# Designing a minibinder against CPK1

The target is the CPK1 protein from Symbiodinium.

Target sequence: MDITVTDGSNAKVYSVHLRDAPHDGTRAAKVIDIAPSDQATNHRTRTLKGLLTEVDLWQHGGHHAGIVKLFEVFVGANYFAAIMEECGPSLLQRVHEIGRMKAADVARILKQMLQPICHLHDLQIVHRDIKPENFLFEHAVDRSRVKLCDFGMAAKVPMGGLLRGRFGTLPYMSPEMVSRSGHSFATDVWSFGASAYFLLFQEFVLLSRNVSWRLA

Starting binder: MSDDDDLYVYLPNGGKPVLASQLTDDNIEALRASKSPDLRISPDGKSLIASYVDEDGRPRTKIFDLTELR

In silico complex, binder last:
């Protein structure tokens, strides 16, 4: 659930097979109409710039077992397509399907979530949208590892500096993100903690008494 | 970076593929000049068709069968 600061997207995600390479197995394709007829003249350029920044940061992180692998990117006049690892359901979907997870499973999953976050921070990348929805199980079967996805809000962190603006998903936003006072790597650590709270208690840490308005 | 893990972005107009880490504002602006699609969805909606030029300058086509919307 994204309430306030996530951008809308004309993205469609497909399960795909490369026609002449059946041994490669199933992949996923994120396909975006970058030139919809109902948009302003400069929409294509702005959208494509954002998407290409996303794939650049995703590629930098993509050498980690805890991050969804990006294989190829194609850009045409009207479409952008990213070919990526096909994964199973999100962690949010799993919680909706089975409710309370065993504490041992939550502990295992939290470790798996933290590993790619640390990896990105070592590369001077902040994700800025850490939440259960952005962790996918590698396979549809139980107990597969989770993998981080969606670099649409990610950024490089300047040496000795702060980033500006407000990004992410409100129930998981750090205080400094909500207040627009400047942010860095710690915002991902806060969002990880908020995600852990949600996984353990099925409540939002900031909105535990009034969750219904945020979910509606 | 030219190893097996490199991500290449395939651009319209038959230019050489560009490493994602080396994209520039000039590369992005050049994409505006494309006059014909080199990435399309087939009329029946069942195929994604990518036409591009590989590192050796040879024309290539990849066809992905689309099976479900996620």
């Amino acid at each position: 659930m994204d309430i306030t600061v996530t951008d809308g997207s004309n993205a469609k995600v497909y399960s795909v097979h490369l026609r002449d390479a059946p041994h490669d197995g199933t992949r996923a394709a994120k396909v975006i109409d970058i030139a919809p007829s109902d948009q302003a003249t400069n929409h294509r350029t702005r959208t494509l710039k954002g998407l290409l920044t996303e794939v650049d940061l995703w590629q930098h992180g993509g050498h980690h077992a805890g991050i969804v692998k990006l294989f190829e990117v194609f850009v045409g006049a009207n479409y952008f397509a990213a070919i990526m690892e096909e994964c199973g359901p999100s962690l949010l979907q799993r919680v909706h399907e089975i409710g309370r997870m065993k504490a041992a499973d939550v502990a295992r999953i939290l470790k798996q979530m933290l590993q790619p976050i640390c990896h990105l921070h070592d590369l001077q990348i902040v994700h800025r949208d850490i939440k259960p929805e952005n962790f996918l199980f590698e396979h549809a079967v139980d107990r597969s590892r989770v993998k981080l996805c969606d670099f649409g809000m990610a950024a490089k962190v300047p040496m000795g500096g702060l980033l500006r603006g407000r990004f992410g998903t409100l129930p998981y936003m750090s205080p400094e993100m909500v207040s627009r006072s400047g942010h860095s790597f710690a915002t991902d650590v806060w969002s990880f903690g908020a995600s852990a709270y949600f996984l353990l208690f099925q409540e939002f840490v900031l909105l535990s008494r009034n969750v219904s308005w945020r979910l509606a | 970076m030219s190893d097996d893990d490199d991500l290449y972005v395939y651009l319209p107009n038959g230019g050489k593929p560009v490493l994602a880490s080396q994209l520039t504002d000039d590369n992005i602006e050049a994409l505006r000049a494309s006059k014909s699609p080199d990435l399309r969805i087939s009329p029946d909606g069942k195929s994604l068709i990518a036409s591009y030029v590989d590192e050796d300058g040879r024309p290539r086509t990849k066809i992905f069968d689309l099976t479900e919307l996620r």

Every structure and binding outcome here is a computed prediction, and none has been measured.

## The N-terminal loop

Y8R/Y10H: no predicted change in binding relative to the template, meaning the best design so far, here the starting sequence. Binder position 8 only grazes target V73 with either side chain. Like tyrosine, H10 rests on target F74 and forms backbone hydrogen bonds with V73 and V75. It adds a hydrogen bond to target E72, while binder L31 loses one to target R44. Neither substitution is kept.

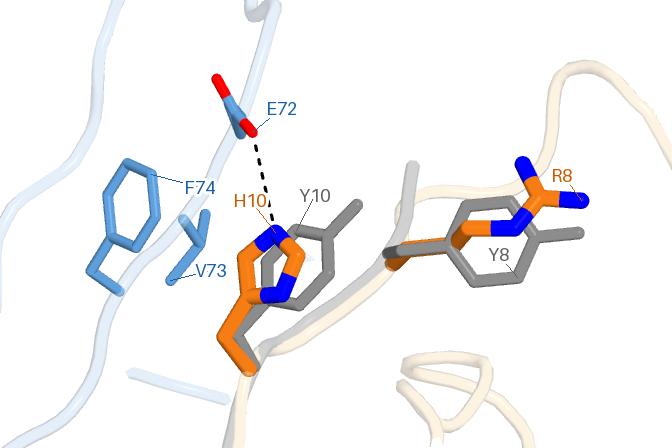
Y8R and Y10H beside target E72, V73 and F74, with old side chains in gray, new ones in orange and target residues in blue. These views use one predicted model apiece and draw its polar contacts as dashes; the description keeps to bonds found in a majority of the models.

## The strands and helix 1

I41W/K62R leaves the design an equally good binder in the model. On strand 1, tryptophan reaches beyond target Y79 to Y14 and V31. On strand 3, arginine preserves the salt bridge to target E72 but sits near the like charge of target R27. Binder V9 and I28 also lose hydrophobic contacts, so gains and losses may cancel. The template stands.

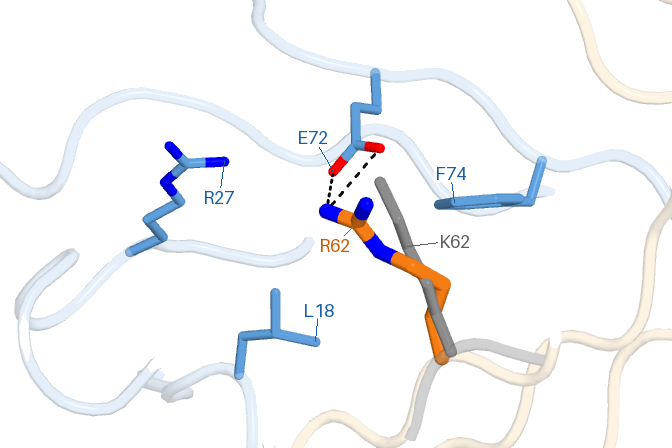
K62R with target L18, R27, E72 and F74.

With Y8M/R32K, predicted binding is unchanged, and so is the template. Methionine only brushes target V73, as tyrosine did. In helix 1, arginine lay against target T45, whereas lysine hardly reaches R44 or T45, suggesting that the arginine contributes little.

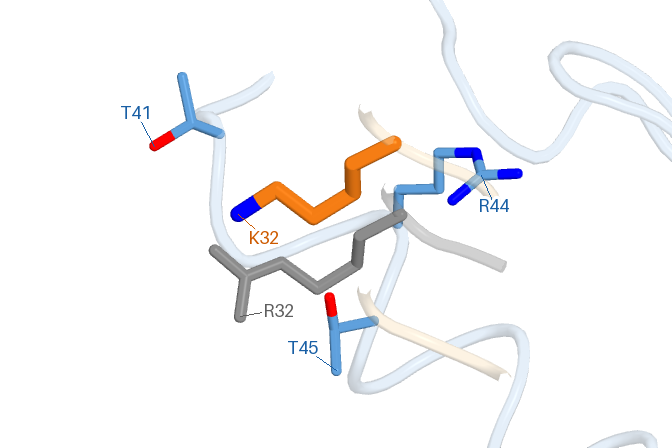
R32K with target T41, R44 and T45.

The A50V/E68L variant is predicted to engage the target as strongly as the template does. On strand 2, valine meets target F74 just as alanine did. Leucine at 68 removes a negative charge near target E86 and lies against K12 and Y14, but gives up backbone hydrogen bonding with S15, perhaps an even trade. The pair is set aside.

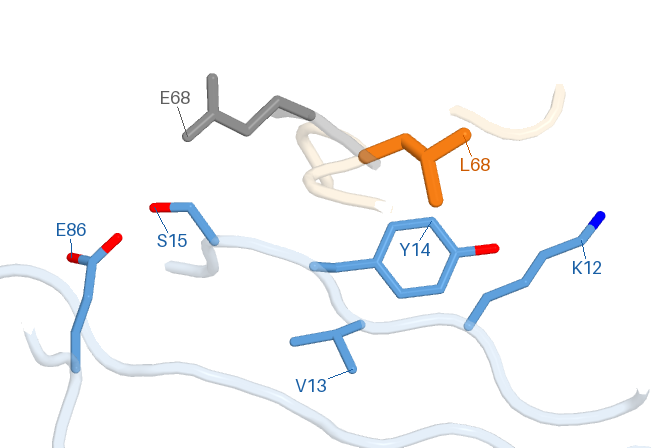
E68L with target K12, V13, Y14, S15 and E86.

L48T/F64L: a far worse binder by prediction, and discarded. The model cannot place it confidently, so only the old contacts offer clues. Binder F64 filled a hydrophobic patch formed by target V16, L18, F74 and I83, and leucine is smaller. Binder L48 scarcely touched the target, but a polar threonine there might unsettle the binder's own fold.

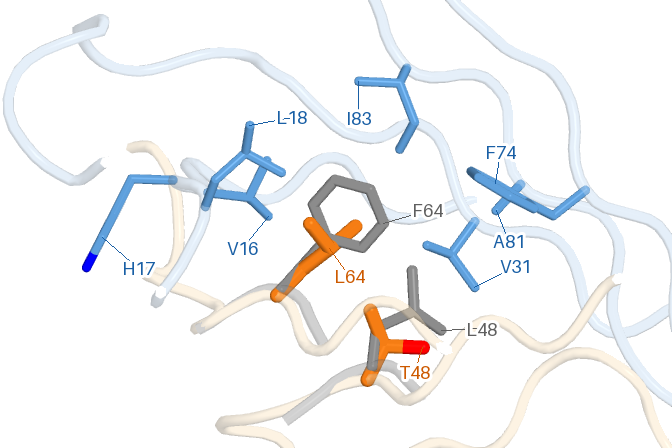
L48T and F64L with target V16, H17, L18, V31, F74, A81 and I83.

R32A/P37D leaves the design a stronger predicted binder, and it becomes the template. Arginine lay against target T45 alone; alanine fits against both R44 and T45, and its backbone accepts a hydrogen bond from R44. A small, uncharged residue plausibly lets the helix settle beside that positive side chain. Loop position 37 goes from grazing target A77 to no stable contact, though an indirect contribution remains possible.

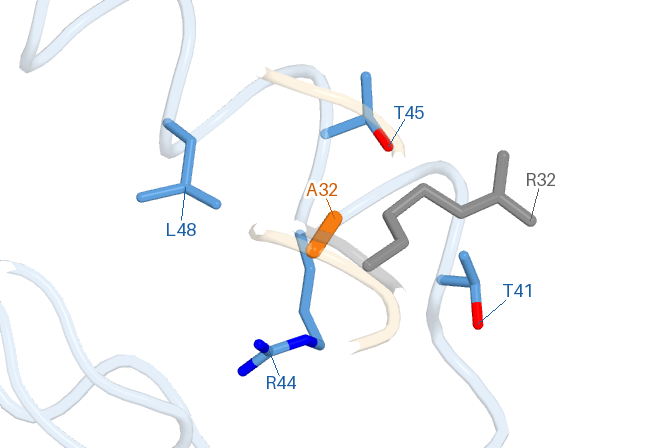
R32A with target T41, R44, T45 and L48.

With D6E/L39V, computed binding holds steady. Either acid at loop position 6 only skims target Q59. On strand 1, valine retains target F74, V75 and Y79 and exchanges F80 for G76, so this site seems to tolerate a shorter hydrophobic residue. Neither substitution is carried forward.

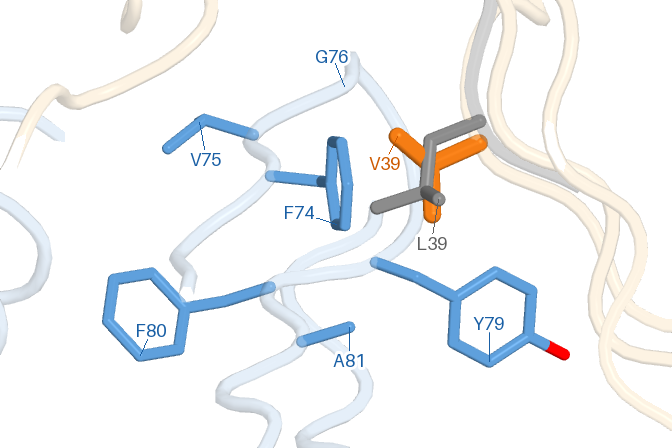
L39V with target F74, V75, G76, Y79, F80 and A81.

The F64L/T67M variant is predicted to bind less strongly than the template and is dropped. Leucine still touches target V16, L18 and I83 but loses F74. Methionine keeps the backbone pairing with target S15 and adds packing along S15 to H17, while neighbouring binder L69 loses its pairing with V13. Both designs containing F64L fare poorly, which suggests that the aromatic ring matters, although neither isolates it.

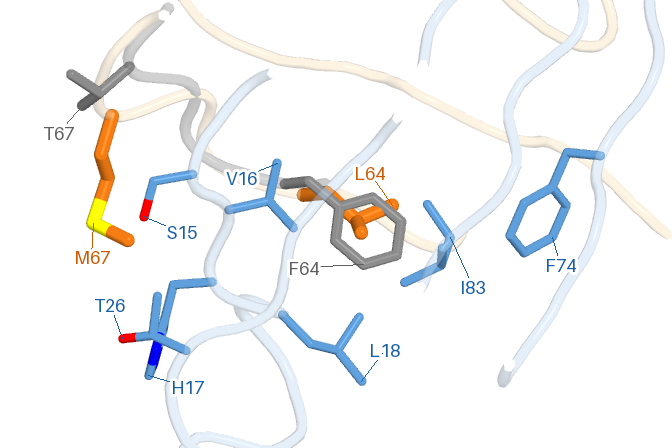
F64L and T67M with target S15, V16, H17, L18, T26, F74 and I83.

A32L/S34L: a worse predicted binder, so the template stays. Leucine at 32 extends to target L48, but its backbone no longer bonds to R44, as though the extra bulk holds the helix away. Leucine at loop position 34 only grazes target A77 and loses serine's faint contact with R44.

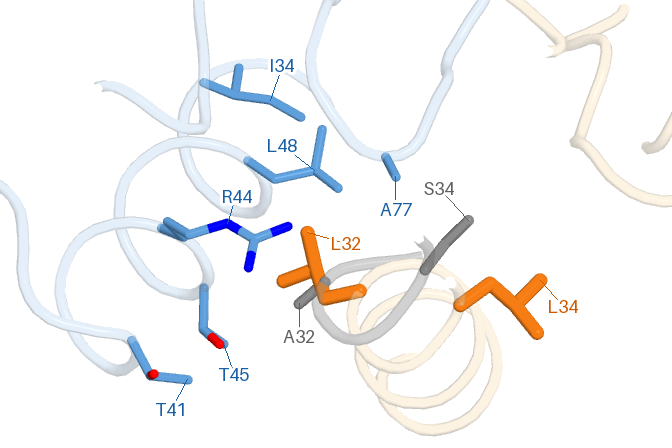
A32L and S34L with target I34, T41, R44, T45, L48 and A77.

## The surfaces around target V75 and F74

Y10D/P12A leaves the design a weaker binder in the model and is not kept. Aspartate maintains the backbone bonds to target V73 and V75 but puts a negative charge near target E72, a likely source of repulsion. Alanine at 12 gains a backbone bond to V75, which proline only brushed, though losing the proline ring may loosen the loop.

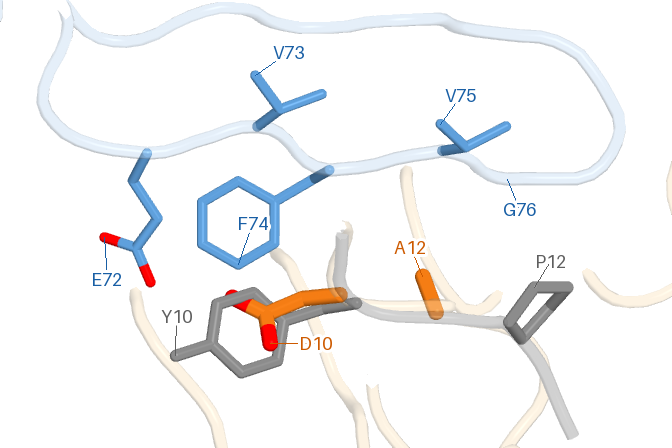
Y10D and P12A with target E72, V73, F74, V75 and G76.

With L31F/R40M, predicted binding deteriorates, and the template stands. Phenylalanine keeps the backbone bond to target R44 but packs against L52 instead of V75. Binder A32 also loses its packing on target R44, and binder L39 on V75, suggesting that the ring displaces its neighbours. Strand position 40 goes from skimming target Y79 to no lasting contact.

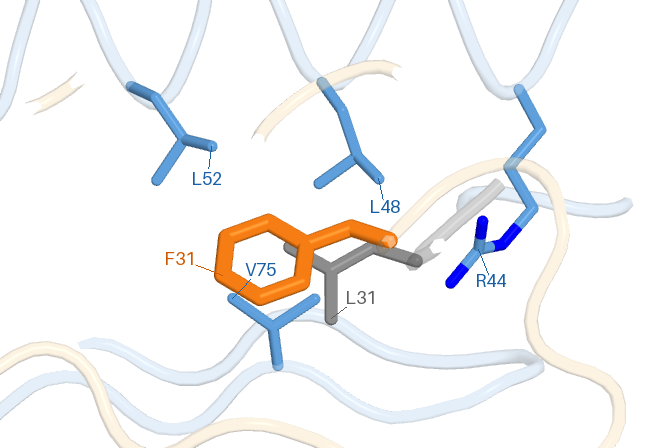
L31F with target R44, L48, L52 and V75.

The A32R/L48K variant is predicted to engage the target far less strongly than the template, with no reliable pose, and is discarded. Arginine removes the alanine that fitted against target R44 and T45, but the starting binder managed with arginine there. Suspicion therefore falls on binder position 48, which only grazed target V31, A81 and I83. As with threonine, a polar residue may disrupt hydrophobic packing that supports the fold.

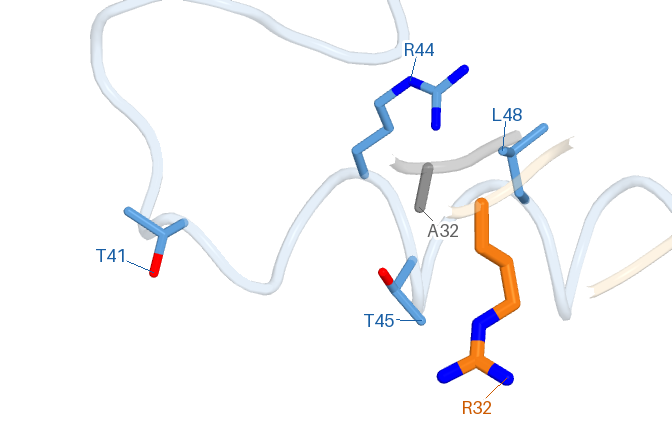
A32R with target T41, R44, T45 and L48.

Y10H/A20P: a better predicted binder, and the new template. Histidine preserves tyrosine's contacts with target V73, F74 and V75. In the loop at 20, alanine hardly reached target D56, whereas proline packs against V55 and D56 and may stiffen the backbone. Binder P12 also settles onto target V75. Y10H made no difference when paired with Y8R, so proline is the likelier contributor, though it is not tested alone.

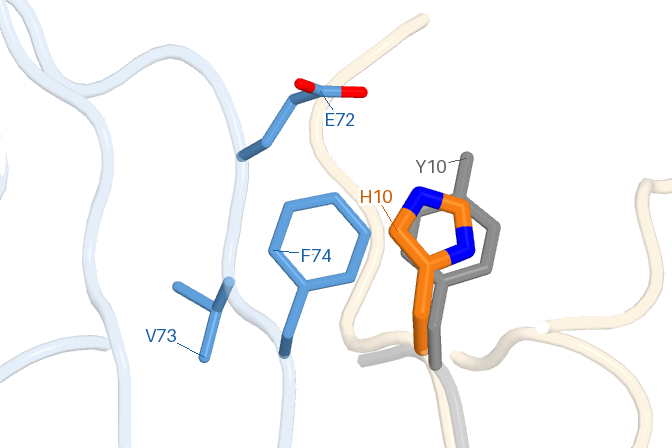
Y10H with target E72, V73 and F74.

Y8R/A50V leaves the design a stronger binder in the model, and both substitutions join the template. Arginine gives up the backbone bond that Y8 had by now formed with target V73, and valine touches F74 as alanine did. The gains lie elsewhere: binder V9 and L11 reach target V75, and binder L39 reaches A81, although P20 loses V55. Each substitution appeared earlier in a neutral pair, and their own contacts do not explain this result.

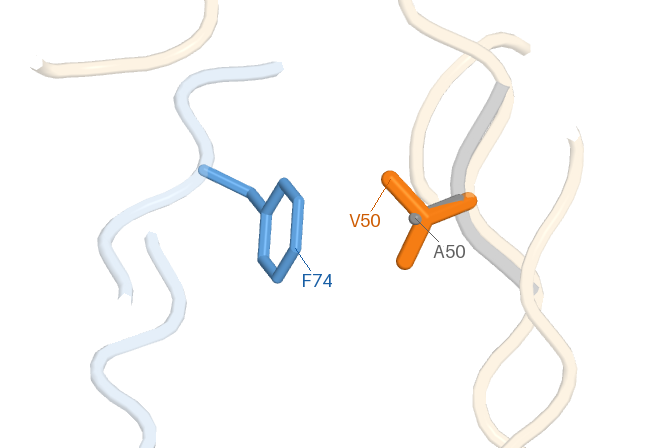
A50V with target F74.

## The target's helix and strand edge

With P12M/I28V, predicted binding falls sharply, so neither is kept. Methionine retains target V75 and G76, adding F74 and a backbone bond to V75. In helix 1, isoleucine spanned target T45, L48, K49 and L52, but the shorter valine reaches only L48 and K49. Binder L7 and V9 lose contacts too, so poorer helix packing, a looser loop or both could be responsible.

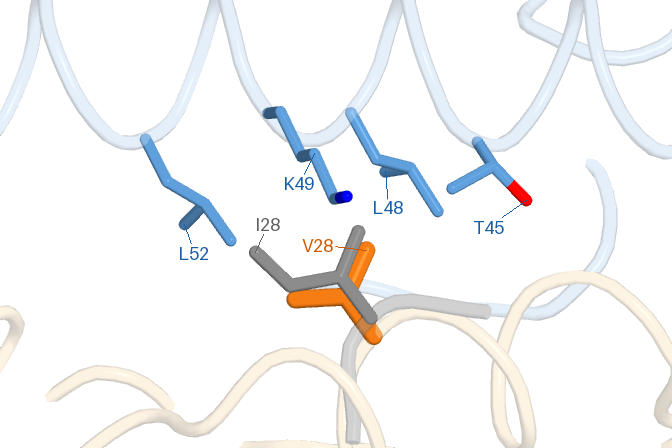
I28V with target T45, L48, K49 and L52.

The L7F/L11F variant is predicted to bind much less strongly than the template and is dropped. Phenylalanine at 7 keeps most of leucine's contacts but exchanges target F71 for V55, while phenylalanine at 11 largely loses hold of target V75. Binder V9 and P12 slip from target V73 and V75 respectively. The rings may be too bulky for this loop to lie flat.

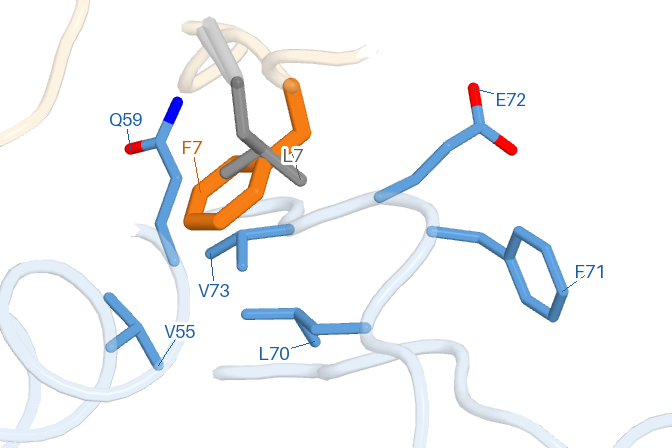
L7F with target V55, Q59, L70, F71, E72 and V73.

D25E/D65P: a far worse predicted binder, and the template is retained. Glutamate in helix 1 preserves the salt bridge to target K49. On strand 3, aspartate formed backbone and side-chain hydrogen bonds with target H17 and a salt bridge with R19, all of which vanish. Proline has neither a backbone NH nor a charge, making it the probable cause.

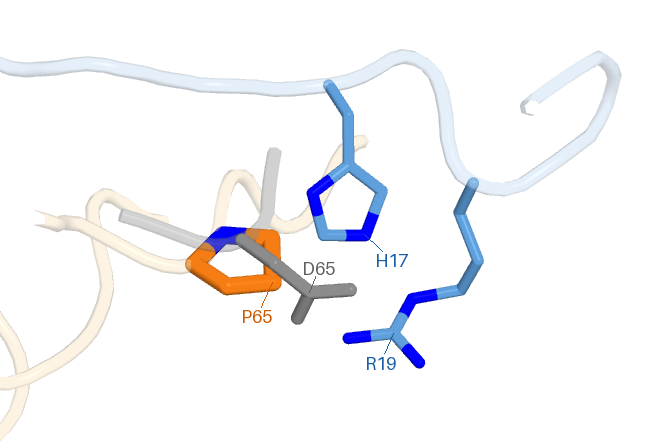
D65P with target H17 and R19.

## The complete interface

The best design carries Y8R/Y10H/A20P/R32A/P37D/A50V. It is predicted to bind far better than the starting sequence, with a confidently modelled interface.

Final binder: MSDDDDLRVHLPNGGKPVLPSQLTDDNIEALAASKSDDLRISPDGKSLIVSYVDEDGRPRTKIFDLTELR

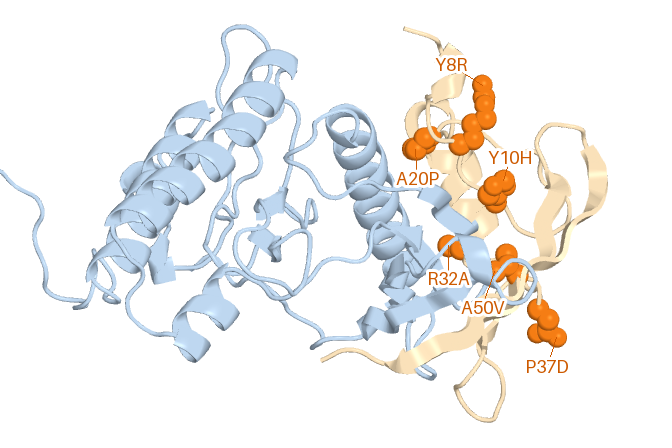
The final complex, with the target in pale blue, the binder in pale orange and side chains that differ from the start as orange spheres.

## What CPK1 wants from a binder

The predictions favor a binder that pairs its backbone with exposed target strands and covers the hydrophobic surface beside them. Binder residues 63 to 69 run along target V13 to R19, with aromatic F64 in the patch around target F74 and acidic D65 meeting H17 and R19. Binder K62 supplies a positive partner for target E72. In the N-terminal loop, histidine or tyrosine at 10 pairs with target V73 and V75, flanked by aliphatic L7, V9, L11 and P12.

Against the target's helix, the models favor small alanine at binder position 32, isoleucine at 28, leucine at 31, an acid at 25 facing target K49, and proline at 20 near target D56. Binder positions 39 and 50 accept modest hydrophobic residues beside target F74.

Because substitutions came in pairs, the warnings are inferences. The predictions argue against proline at binder position 65, a negative charge at 10, polar residues at 48, smaller side chains at 28 or 64, replacing P12, and added bulk at 7, 11, 31 or 32.